Student: The target is peptide methionine sulfoxide reductase MsrA 2 from Rhizobium meliloti, and the binder is a nanobody.

Target sequence: MLRLLFGFLVTCFLLLPARAAEPQYAIFAGGCFWCVESDFDAVPGVLETISGYAGGKSANPTYEDYAKGGHREVVRVKFDPDRVSYAELVGVLFRTTDPTDGDGQFCDRGFAYTTAIHALNERQAMDAKAEKIKAEAELGRPIVTPVEGAAKFWPAEDYHQDFGKRNPIRYWYYRNGCGRNRTVEKLWGDRAYAGVSH

Starting nanobody: EVQLVESGGGLVQPGGSLRLSCAASGFILFIYYMSWVRQAPGKGLEWIGRINRIGFTKYNPSLQSLVTISRDNSKNTLYLQMNSLRAEDTATYYCARAGGPLLSDLDYWGQGTTVTVSS

Here is the predicted structure of the unmutated complex.
Amino acid sequence: MLRLLFGFLVTCFLLLPARAAEPQYAIFAGGCFWCVESDFDAVPGVLETISGYAGGKSANPTYEDYAKGGHREVVRVKFDPDRVSYAELVGVLFRTTDPTDGDGQFCDRGFAYTTAIHALNERQAMDAKAEKIKAEAELGRPIVTPVEGAAKFWPAEDYHQDFGKRNPIRYWYYRNGCGRNRTVEKLWGDRAYAGVSH
Amino acid sequence: EVQLVESGGGLVQPGGSLRLSCAASGFILFIYYMSWVRQAPGKGLEWIGRINRIGFTKYNPSLQSLVTISRDNSKNTLYLQMNSLRAEDTATYYCARAGGPLLSDLDYWGQGTTVTVSS
């Protein structure tokens, strides 16, 4: 009678946990950063928004001097690339603004309130340019929003952060009195605010 | 239609005080940057100061001890308080609106109110 000793070789496959992709950042100018922040906060896959200043030459800009320093109002968007792409965020920027306006946005006039994409790397620059072409074709009009290189981001003062949530009545009066929603809806029609879950 | 109407000017004695008002209509005052500017007879425009959208003021350094800008959002009205008035403060005083943060962004002006500082 043959005794077969089957040595049970336990091959321990270590189940490595699936790593979530690291959050990515985007920097957008879309006029008043209270409104841009509020709109991007309502995009699924956006993790954080910080209002700030970018694109000028001056260091340490403040709300009182950023425009003199050549900065735009911007929002830095932190996002989960597994939930929303950079190209989709660029699409949101175009469909939440008037990207045909080179002189400001809505009631807010001047360079500080112009639209821009501050691409943080070459991939972002390529994706932004491709999305601009697609949005121009969809709109049937030129988009004047520049795709610019990386710029230092300067966070705005704390009283600007989450302004719409912290000051809902004043924010409502500002946003409606400035005509943002009406202008975007007239420009984009059914595509207005596409990607914003309101 | 956008309108700015200054009031409260007149004759005042040296060392006196005066409060000017600017009633705004056709827009919501706190949406915009609001400035006071004056013009003395035969002189150029002199910027007095500004109140920004969140209510912070900035003044011409040469006037900052003499003036206070405030607003009442419920009345849609801008104010200029002036103290220790001198003959050199004789001017027409204007309120002005801006759509952006630069002085070059001023877009609407009132008709002005005249202040005369004289004995």
């Amino acid at each position: 009678m043959l005794r077969l000793l089957f040595g049970f070789l336990v091959t321990c496959f270590l189940l490595l946990p699936a790593r979530a992709a690291e959050p990515q950042y985007a920097i957008f100018a879309g006029g008043c950063f209270w409104c841009v922040e509020s709109d991007f906060d309502a995009v699924p896959g956006v993790l954080e928004t910080i209002s700030g200043y970018a694109g000028g030459k001056s260091a340490n800009p403040t709300y009182e001097d950023y425009a003199k320093g050549g900065h735009r109002e911007v929002v830095r968007v932190k996002f989960d690339p597994d939930r929303v792409s950079y190209a989709e965020l660029v699409g949101v920027l175009f469909r939440t603004t008037d990207p045909t306006d080179g002189d400001g946005q809505f009631c807010d006039r001047g360079f500080a309130y112009t639209t821009a994409i501050h691409a943080l790397n070459e991939r972002q620059a390529m994706d932004a340019k491709a999305e601009k072409i697609k949005a121009e074709a969809e709109l049937g009009r030129p988009i004047v929003t520049p795709v610019e290189g990386a710029a230092k981001f300067w966070p705005a003062e704390d009283y600007h952060q989450d302004f719409g949530k912290r000051n809902p009545i004043r924010y409502w009066y500002y946003r409606n009195g400035c005509g943002r929603n009406r202008t975007v809806e007239k420009l984009w029609g059914d595509r207005a605010y596409a990607g914003v879950s309101h | 239609e956008v309108q700015l109407v200054e009031s409260g000017g007149g004759l005042v004695q040296p060392g006196g005080s005066l409060r000017l008002s600017c009633a705004a209509s056709g827009f919501i005052l706190f949406i915009y940057y609001m400035s006071w500017v004056r013009q003395a007879p035969g002189k150029g425009l002199e910027w007095i100061g500004r109140i920004n959208r969140i209510g912070f003021t900035k003044y011409n350094p040469s006037l900052q001890s003499l003036v206070t800008i405030s607003r009442d959002n419920s009345k849609n009205t801008l104010y200029l308080q002036m103290n220790s008035l001198r003959a050199e403060d004789t001017a027409t005083y204007y309120c002005a609106r801006a759509g952006g943060p630069l002085l070059s962004d001023l877009d609407y002006w009132g008709q002005g109110t005249t202040v005369t500082v004289s004995s």

How does the starting design sit?

Tutor: The structures and binding outcomes we discuss all come from computational prediction, not measurement. Numbering is sequential along each chain, with no antibody scheme.

In CDR1, Ile28 and Phe30 lie against target Tyr173, Ile31 meets target Tyr174 and Gly177, and Tyr32 touches target Cys107. In CDR2, Arg50 and Asn52 engage target Glu64, Arg53 pairs with target Asp108, and Ile54 and Phe56 rest on target aromatic rings. In CDR3, Gly99 makes a backbone hydrogen bond with target Arg109, while Pro101 and Leu102 meet the helix carrying target Ala67.

Student: What does L102F do?

Tutor: Computed binding goes down. The new CDR3 ring touches target Ala67 and Lys68 as leucine does, but neighbouring Pro101 loses its hold on target Ala67 and Tyr113. The extra bulk may nudge the loop away.

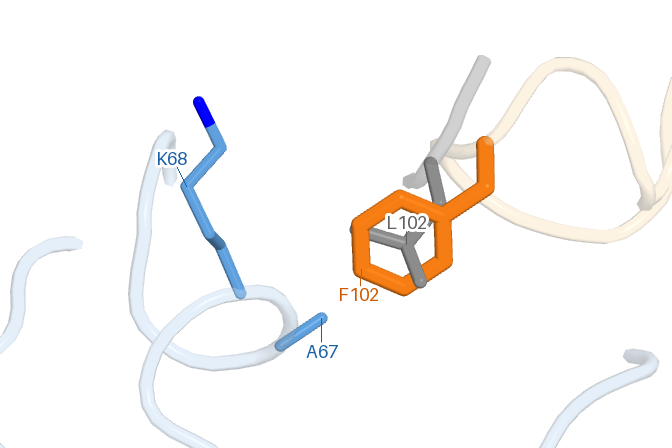
L102F beside target Ala67 and Lys68, with the old side chain gray, the new one orange and target residues blue. Throughout, dashed lines are the polar contacts of just the one model drawn; a bond that most other predictions lack is treated as absent in the text.

Student: And N52G, in CDR2?

Tutor: It is predicted to impair binding. Binder Asn52 leans on target Tyr63 and hydrogen bonds to target Glu64. Glycine has no side chain for either job, which may be why the mutant cannot be placed reliably.

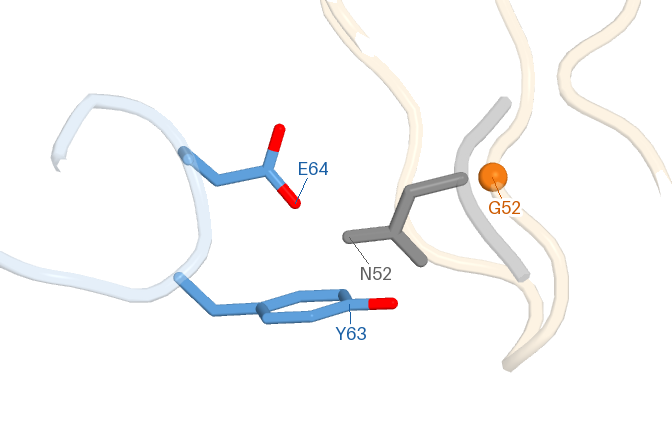
N52G near target Tyr63 and Glu64.

Student: How does G99T/L102V fare?

Tutor: It is expected to reduce affinity sharply. Both CDR3 positions gain side chains that branch close to the backbone, which could disturb their contacts with target Arg109, Ala67 and Lys68. No dependable pose emerges, and neither substitution can be blamed alone.

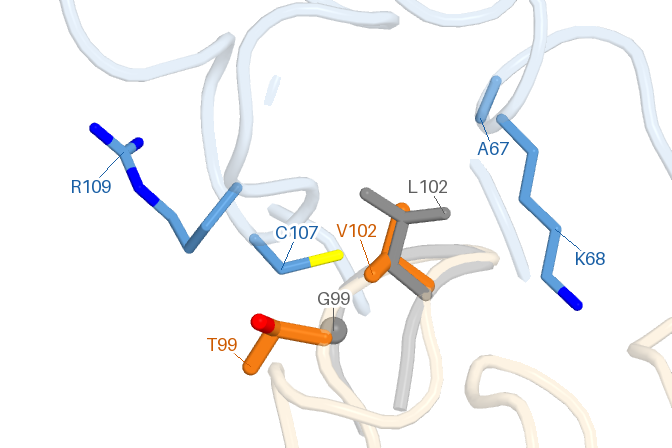
G99T/L102V with target Ala67, Lys68 and Arg109.

Student: What about F30N, in CDR1?

Tutor: That is predicted to be deleterious. Binder Phe30 spreads against target Arg170 and Tyr173, and a small polar amide probably covers them poorly, though the mutant's placement is uncertain.

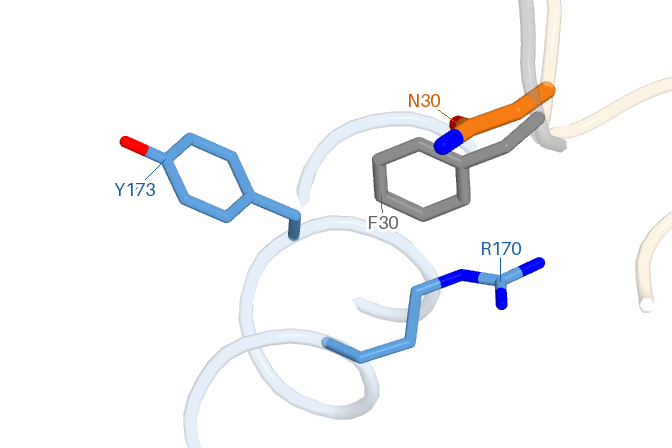
F30N next to target Arg170 and Tyr173.

Student: What happens with G99R/P101F?

Tutor: Computed binding falls steeply. Binder Pro101 fits against target Ala67 and Tyr113, and phenylalanine trades its rigidity for bulk, while the new arginine brings positive charge toward target Arg109. Either could hurt, but there is no trustworthy pose to inspect.

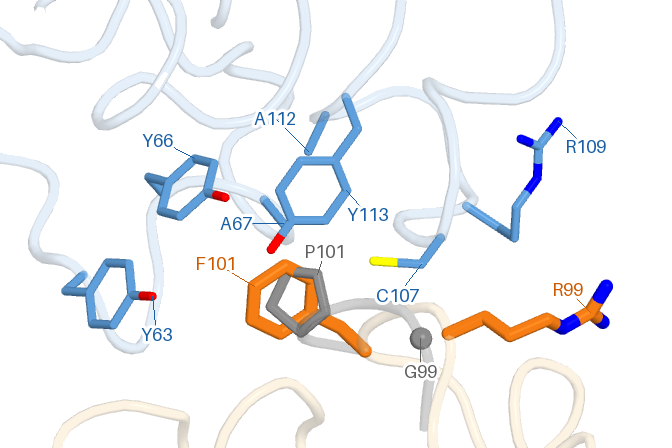
G99R/P101F among target Ala67, Arg109 and Tyr113.

Student: And I54D/G99Y?

Tutor: The pair is predicted to impair binding severely. Binder Ile54 nestles among target Trp34, Tyr63, Tyr159 and His160, where burying a carboxylate would probably be costly. Tyrosine may also crowd CDR3 near target Arg109. With the binding mode unresolved, both remain inferences.

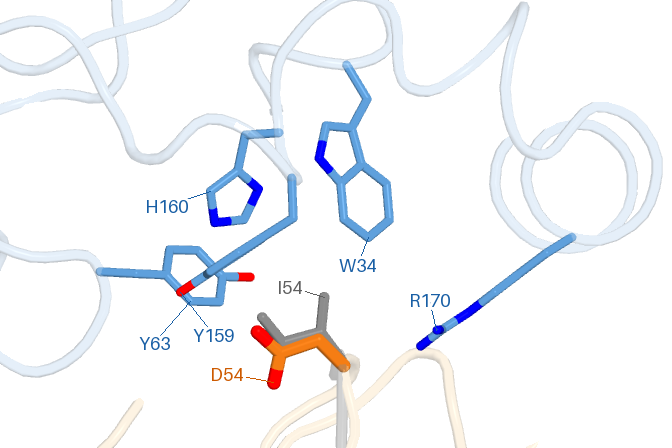
I54D, laid onto the earlier design's pose, amid target Trp34, Tyr63, Tyr159 and His160.

Student: What does R53Y do?

Tutor: Expected affinity drops a long way. Binder Arg53 forms a salt bridge with target Asp108, hydrogen bonds to target Tyr113 and rests against target Trp34. The mutant has no convincing placement, plausibly because a rigid, neutral ring cannot stand in for a flexible, positive side chain.

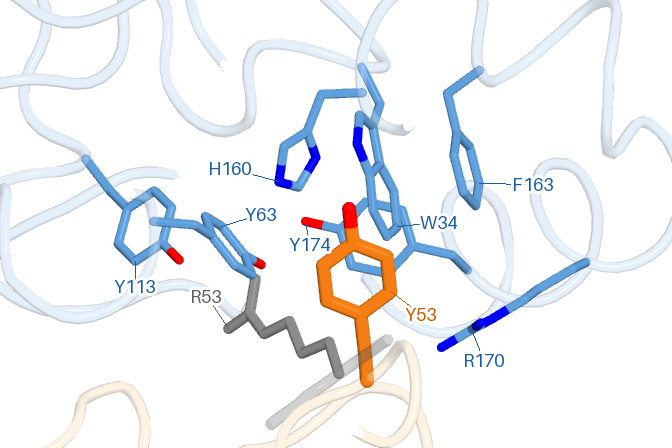
R53Y, laid onto the earlier design's pose, with target Trp34, Tyr113 and Tyr174.

Student: What about Y33F, in CDR1?

Tutor: Computed binding goes up, and this mutant replaces the starting design as the running best. Binder Tyr33 only grazes target Tyr63 and Tyr113, whereas phenylalanine settles against Tyr63. Binder Lys58 also gains contact with target Glu64, and binder Pro101 with target Tyr66. Removing the hydroxyl seems to allow a closer fit.

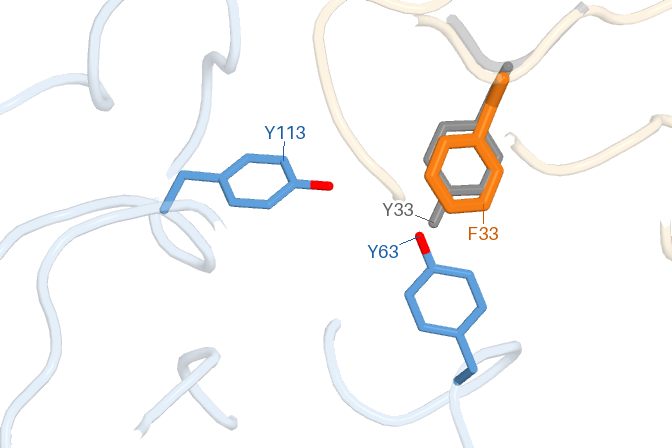
Y33F beside target Tyr63 and Tyr113.

Student: How does F56S/K58F do on that background?

Tutor: It is predicted to be beneficial, so both CDR2 substitutions are carried forward. Ser56 gives up phenylalanine's contact with target Tyr159, Phe58 lies against target Glu64 as lysine does, and binder Asn52 loses its hydrogen bond to that glutamate. These contacts do not explain the gain.

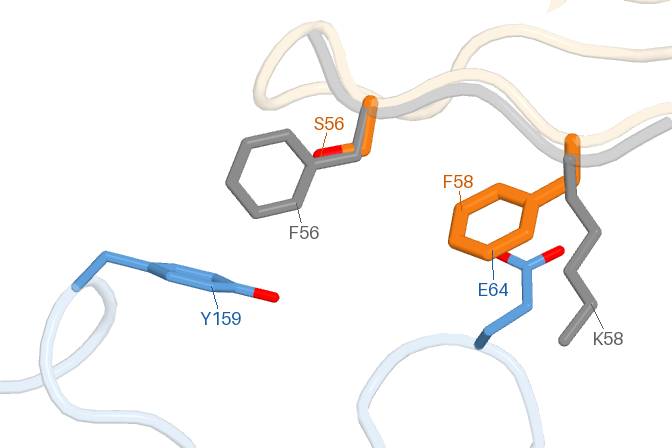
F56S/K58F with target Glu64 and Tyr159.

Student: And R53W/P101M?

Tutor: This mutant is predicted to be strongly deleterious. Tryptophan cannot keep the salt bridge to target Asp108, and methionine replaces a compact ring now seated against target Tyr66, Ala67 and Tyr113. Both losses may matter, but the pose is too uncertain to say more.

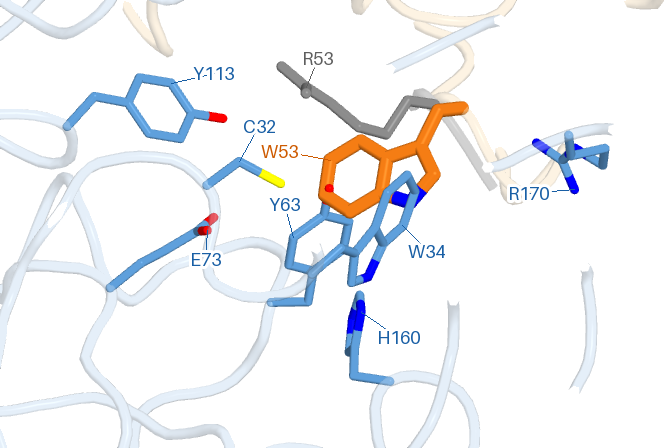
R53W, laid onto the earlier design's pose, near target Trp34, Tyr63 and Tyr113.

Student: What comes of I28Q/G100S?

Tutor: Computed binding goes down sharply. Binder Ile28 only brushes target Tyr173 and Gly177 in the running best, and glutamine makes no lasting contact. Binder Ser100, like glycine, skims target Arg109 and Tyr113, and binder Asn52 even regains its bond to target Glu64. The contacts leave the drop unexplained, although CDR3 may need glycine's backbone freedom.

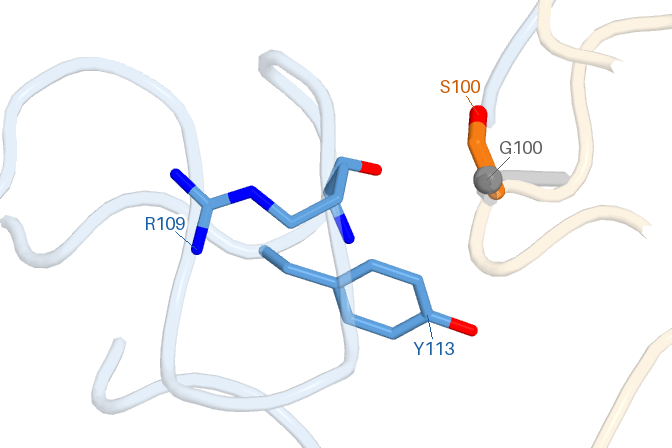
G100S beside target Arg109 and Tyr113.

Student: What does G99R do by itself?

Tutor: It is expected to reduce affinity. The backbone hydrogen bond with target Arg109 survives, and the new side chain lies along that residue, bringing two positive charges close. Repulsion is a plausible cause. Binder Arg53 also switches a hydrogen bond from target Tyr174 to target Tyr63.

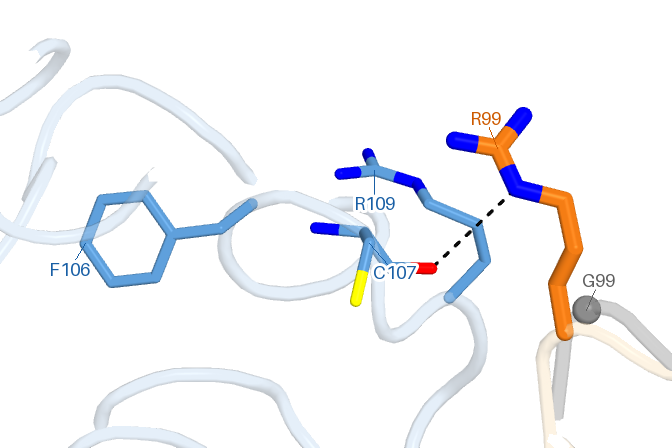
G99R near target Phe106, Cys107 and Arg109.

Student: How about R53L/I54M?

Tutor: A large loss of binding is predicted, with no reliable pose. Leucine cannot reproduce arginine's polar links to target Asp108, Tyr113 and Tyr174, and methionine reshapes the surface facing target Trp34 and Tyr159. Lost charge would fit the other mutants at binder position 53, but its share is not isolated here.

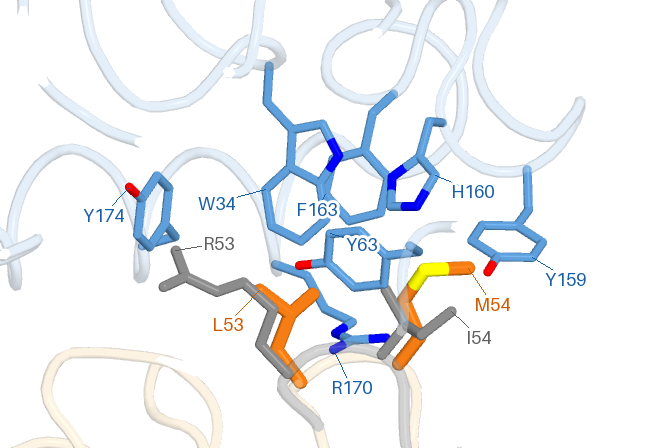
R53L/I54M, laid onto the earlier design's pose, with target Trp34, Tyr159 and Tyr174.

Student: And G99W?

Tutor: It is predicted to impair binding greatly. Binder Gly99 meets target Arg109 backbone to backbone, and such a close approach probably leaves little room for an indole. Where this mutant would sit is unclear.

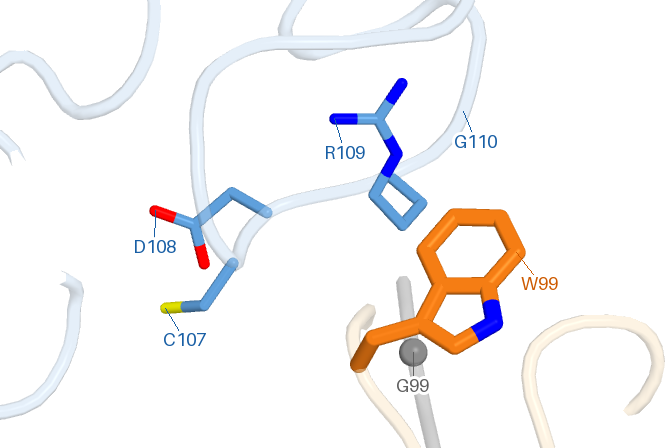
G99W by target Cys107, Asp108, Arg109 and Gly110.

Student: What happens with F33W/R53K/F58T?

Tutor: Together they are expected to enhance affinity, and all three enter the running best. Binder Trp33 keeps the contact with target Tyr63 and extends to target Glu64. Binder Thr58 hydrogen bonds to that glutamate, where phenylalanine simply rests against it, and binder Asn52 recovers its own bond there.

Binder Lys53 retains the salt bridge to target Asp108, the hydrogen bond to target Tyr113 and the packing against target Tyr174. It gives up contact with target Trp34 and hydrogen bonds to target Tyr174 and Arg170. A better fit around Glu64 may outweigh those losses, but no single substitution can take the credit.

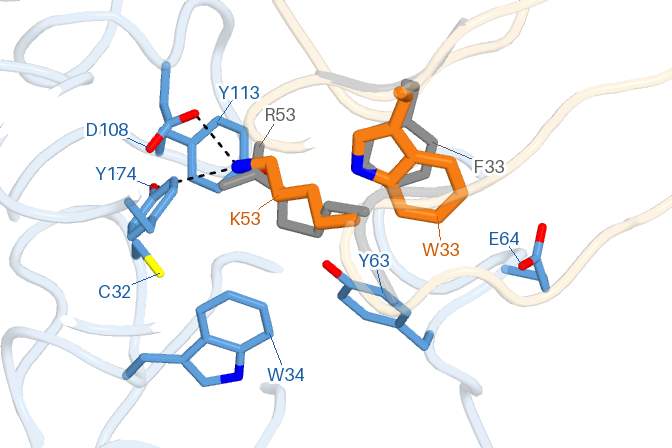
F33W/R53K with target Tyr63, Glu64, Asp108 and Tyr113.

Student: How does N52S/G100I compare with that?

Tutor: Computed binding is far lower, and the placement is doubtful. Serine may be too short to match asparagine's contacts with target Tyr63 and Glu64, while isoleucine could crowd or stiffen CDR3 near target Arg109 and Tyr113.

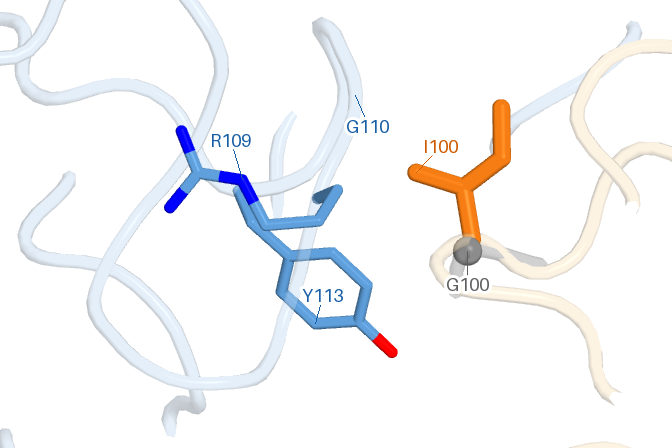
G100I beside target Arg109, Gly110 and Tyr113.

Student: What about I31S/W33H?

Tutor: This CDR1 pair is predicted to be deleterious. Ser31 keeps target Tyr174 but loses target Gly177, and His33 keeps target Tyr63 but loses target Glu64. Binder Arg50 also loses a hydrogen bond to that glutamate's backbone. The smaller side chains appear to fill the interface less well.

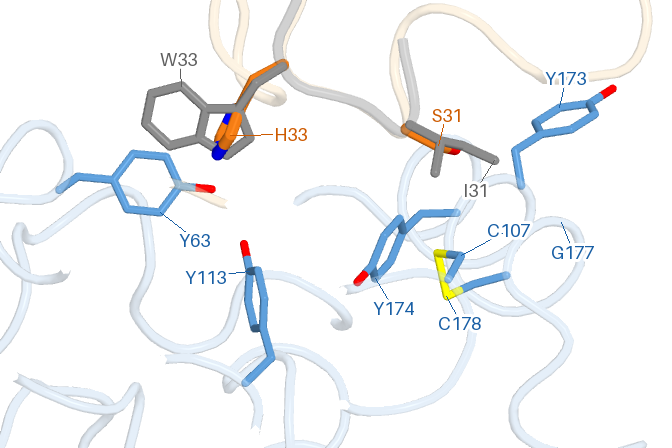
I31S/W33H with target Tyr63, Tyr174 and Gly177.

Student: And W33V/I54M/T58K?

Tutor: It is expected to reduce affinity substantially. Binder Val33 no longer reaches target Tyr63 or Glu64. Binder Lys58 offers that glutamate only a glancing touch in place of threonine's hydrogen bond, and binder Arg50 loses its bond to the glutamate's backbone. Binder Met54 keeps target Trp34 and Tyr159 and adds target His160 and Phe163, but that wider contact does not rescue the combination.

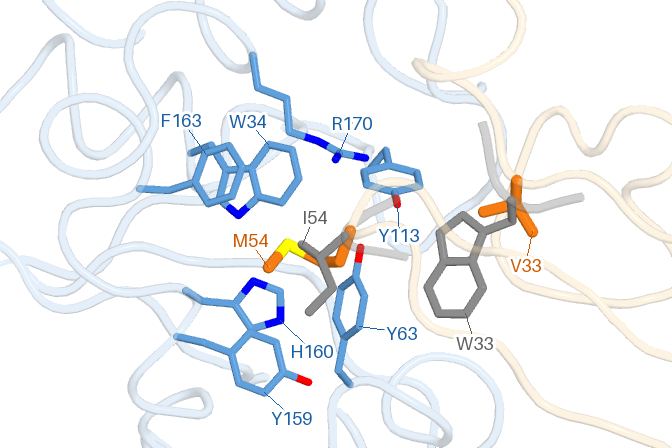
W33V/I54M among target Trp34, Tyr63, Tyr159, His160 and Phe163.

Student: Which design is best overall?

Tutor: The one carrying Y33W/R53K/F56S/K58T relative to the start. Its predicted binding is far better than the starting design's, and its interface is modelled with confidence.

Its sequence: EVQLVESGGGLVQPGGSLRLSCAASGFILFIYWMSWVRQAPGKGLEWIGRINKIGSTTYNPSLQSLVTISRDNSKNTLYLQMNSLRAEDTATYYCARAGGPLLSDLDYWGQGTTVTVSS

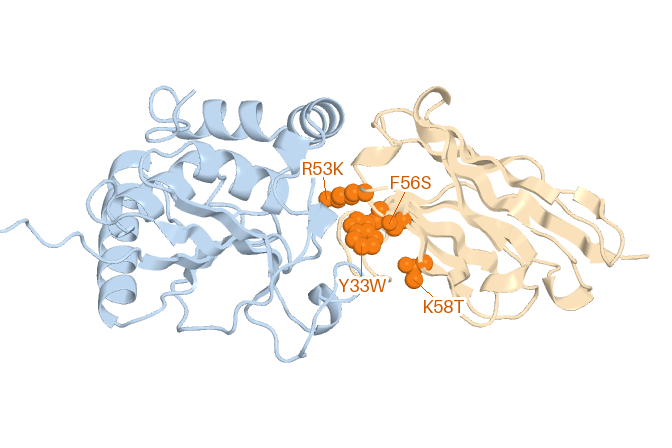
The whole final complex, with the target pale blue, the binder pale orange and the side chains of Y33W/R53K/F56S/K58T as orange spheres.

Student: So what does this target want from a binder?

Tutor: The predictions favor a long, positive side chain at binder position 53, reaching target Asp108 and Tyr113. Arginine and lysine both serve, while every mutant with a neutral residue there fares much worse. Around target Tyr63 and Glu64, they favor a large aromatic at binder position 33, supported by polar contacts from binder Arg50, Asn52 and Thr58, though tryptophan and threonine are judged only in combination.

They also favor keeping hydrophobic binder residues: Phe30 and Ile31 along the target helix bearing Tyr173 and Tyr174, Ile54 against target Trp34 and Tyr159, and Pro101 and Leu102 at target Ala67. Of these, only positions 30 and 102 are tested singly.

The predictions argue against replacing binder Gly99 or Gly100, although the evidence for Gly100 comes from paired substitutions. They disfavor added bulk in CDR3, positive charge beside target Arg109, and small polar residues in place of the hydrophobic contacts just named.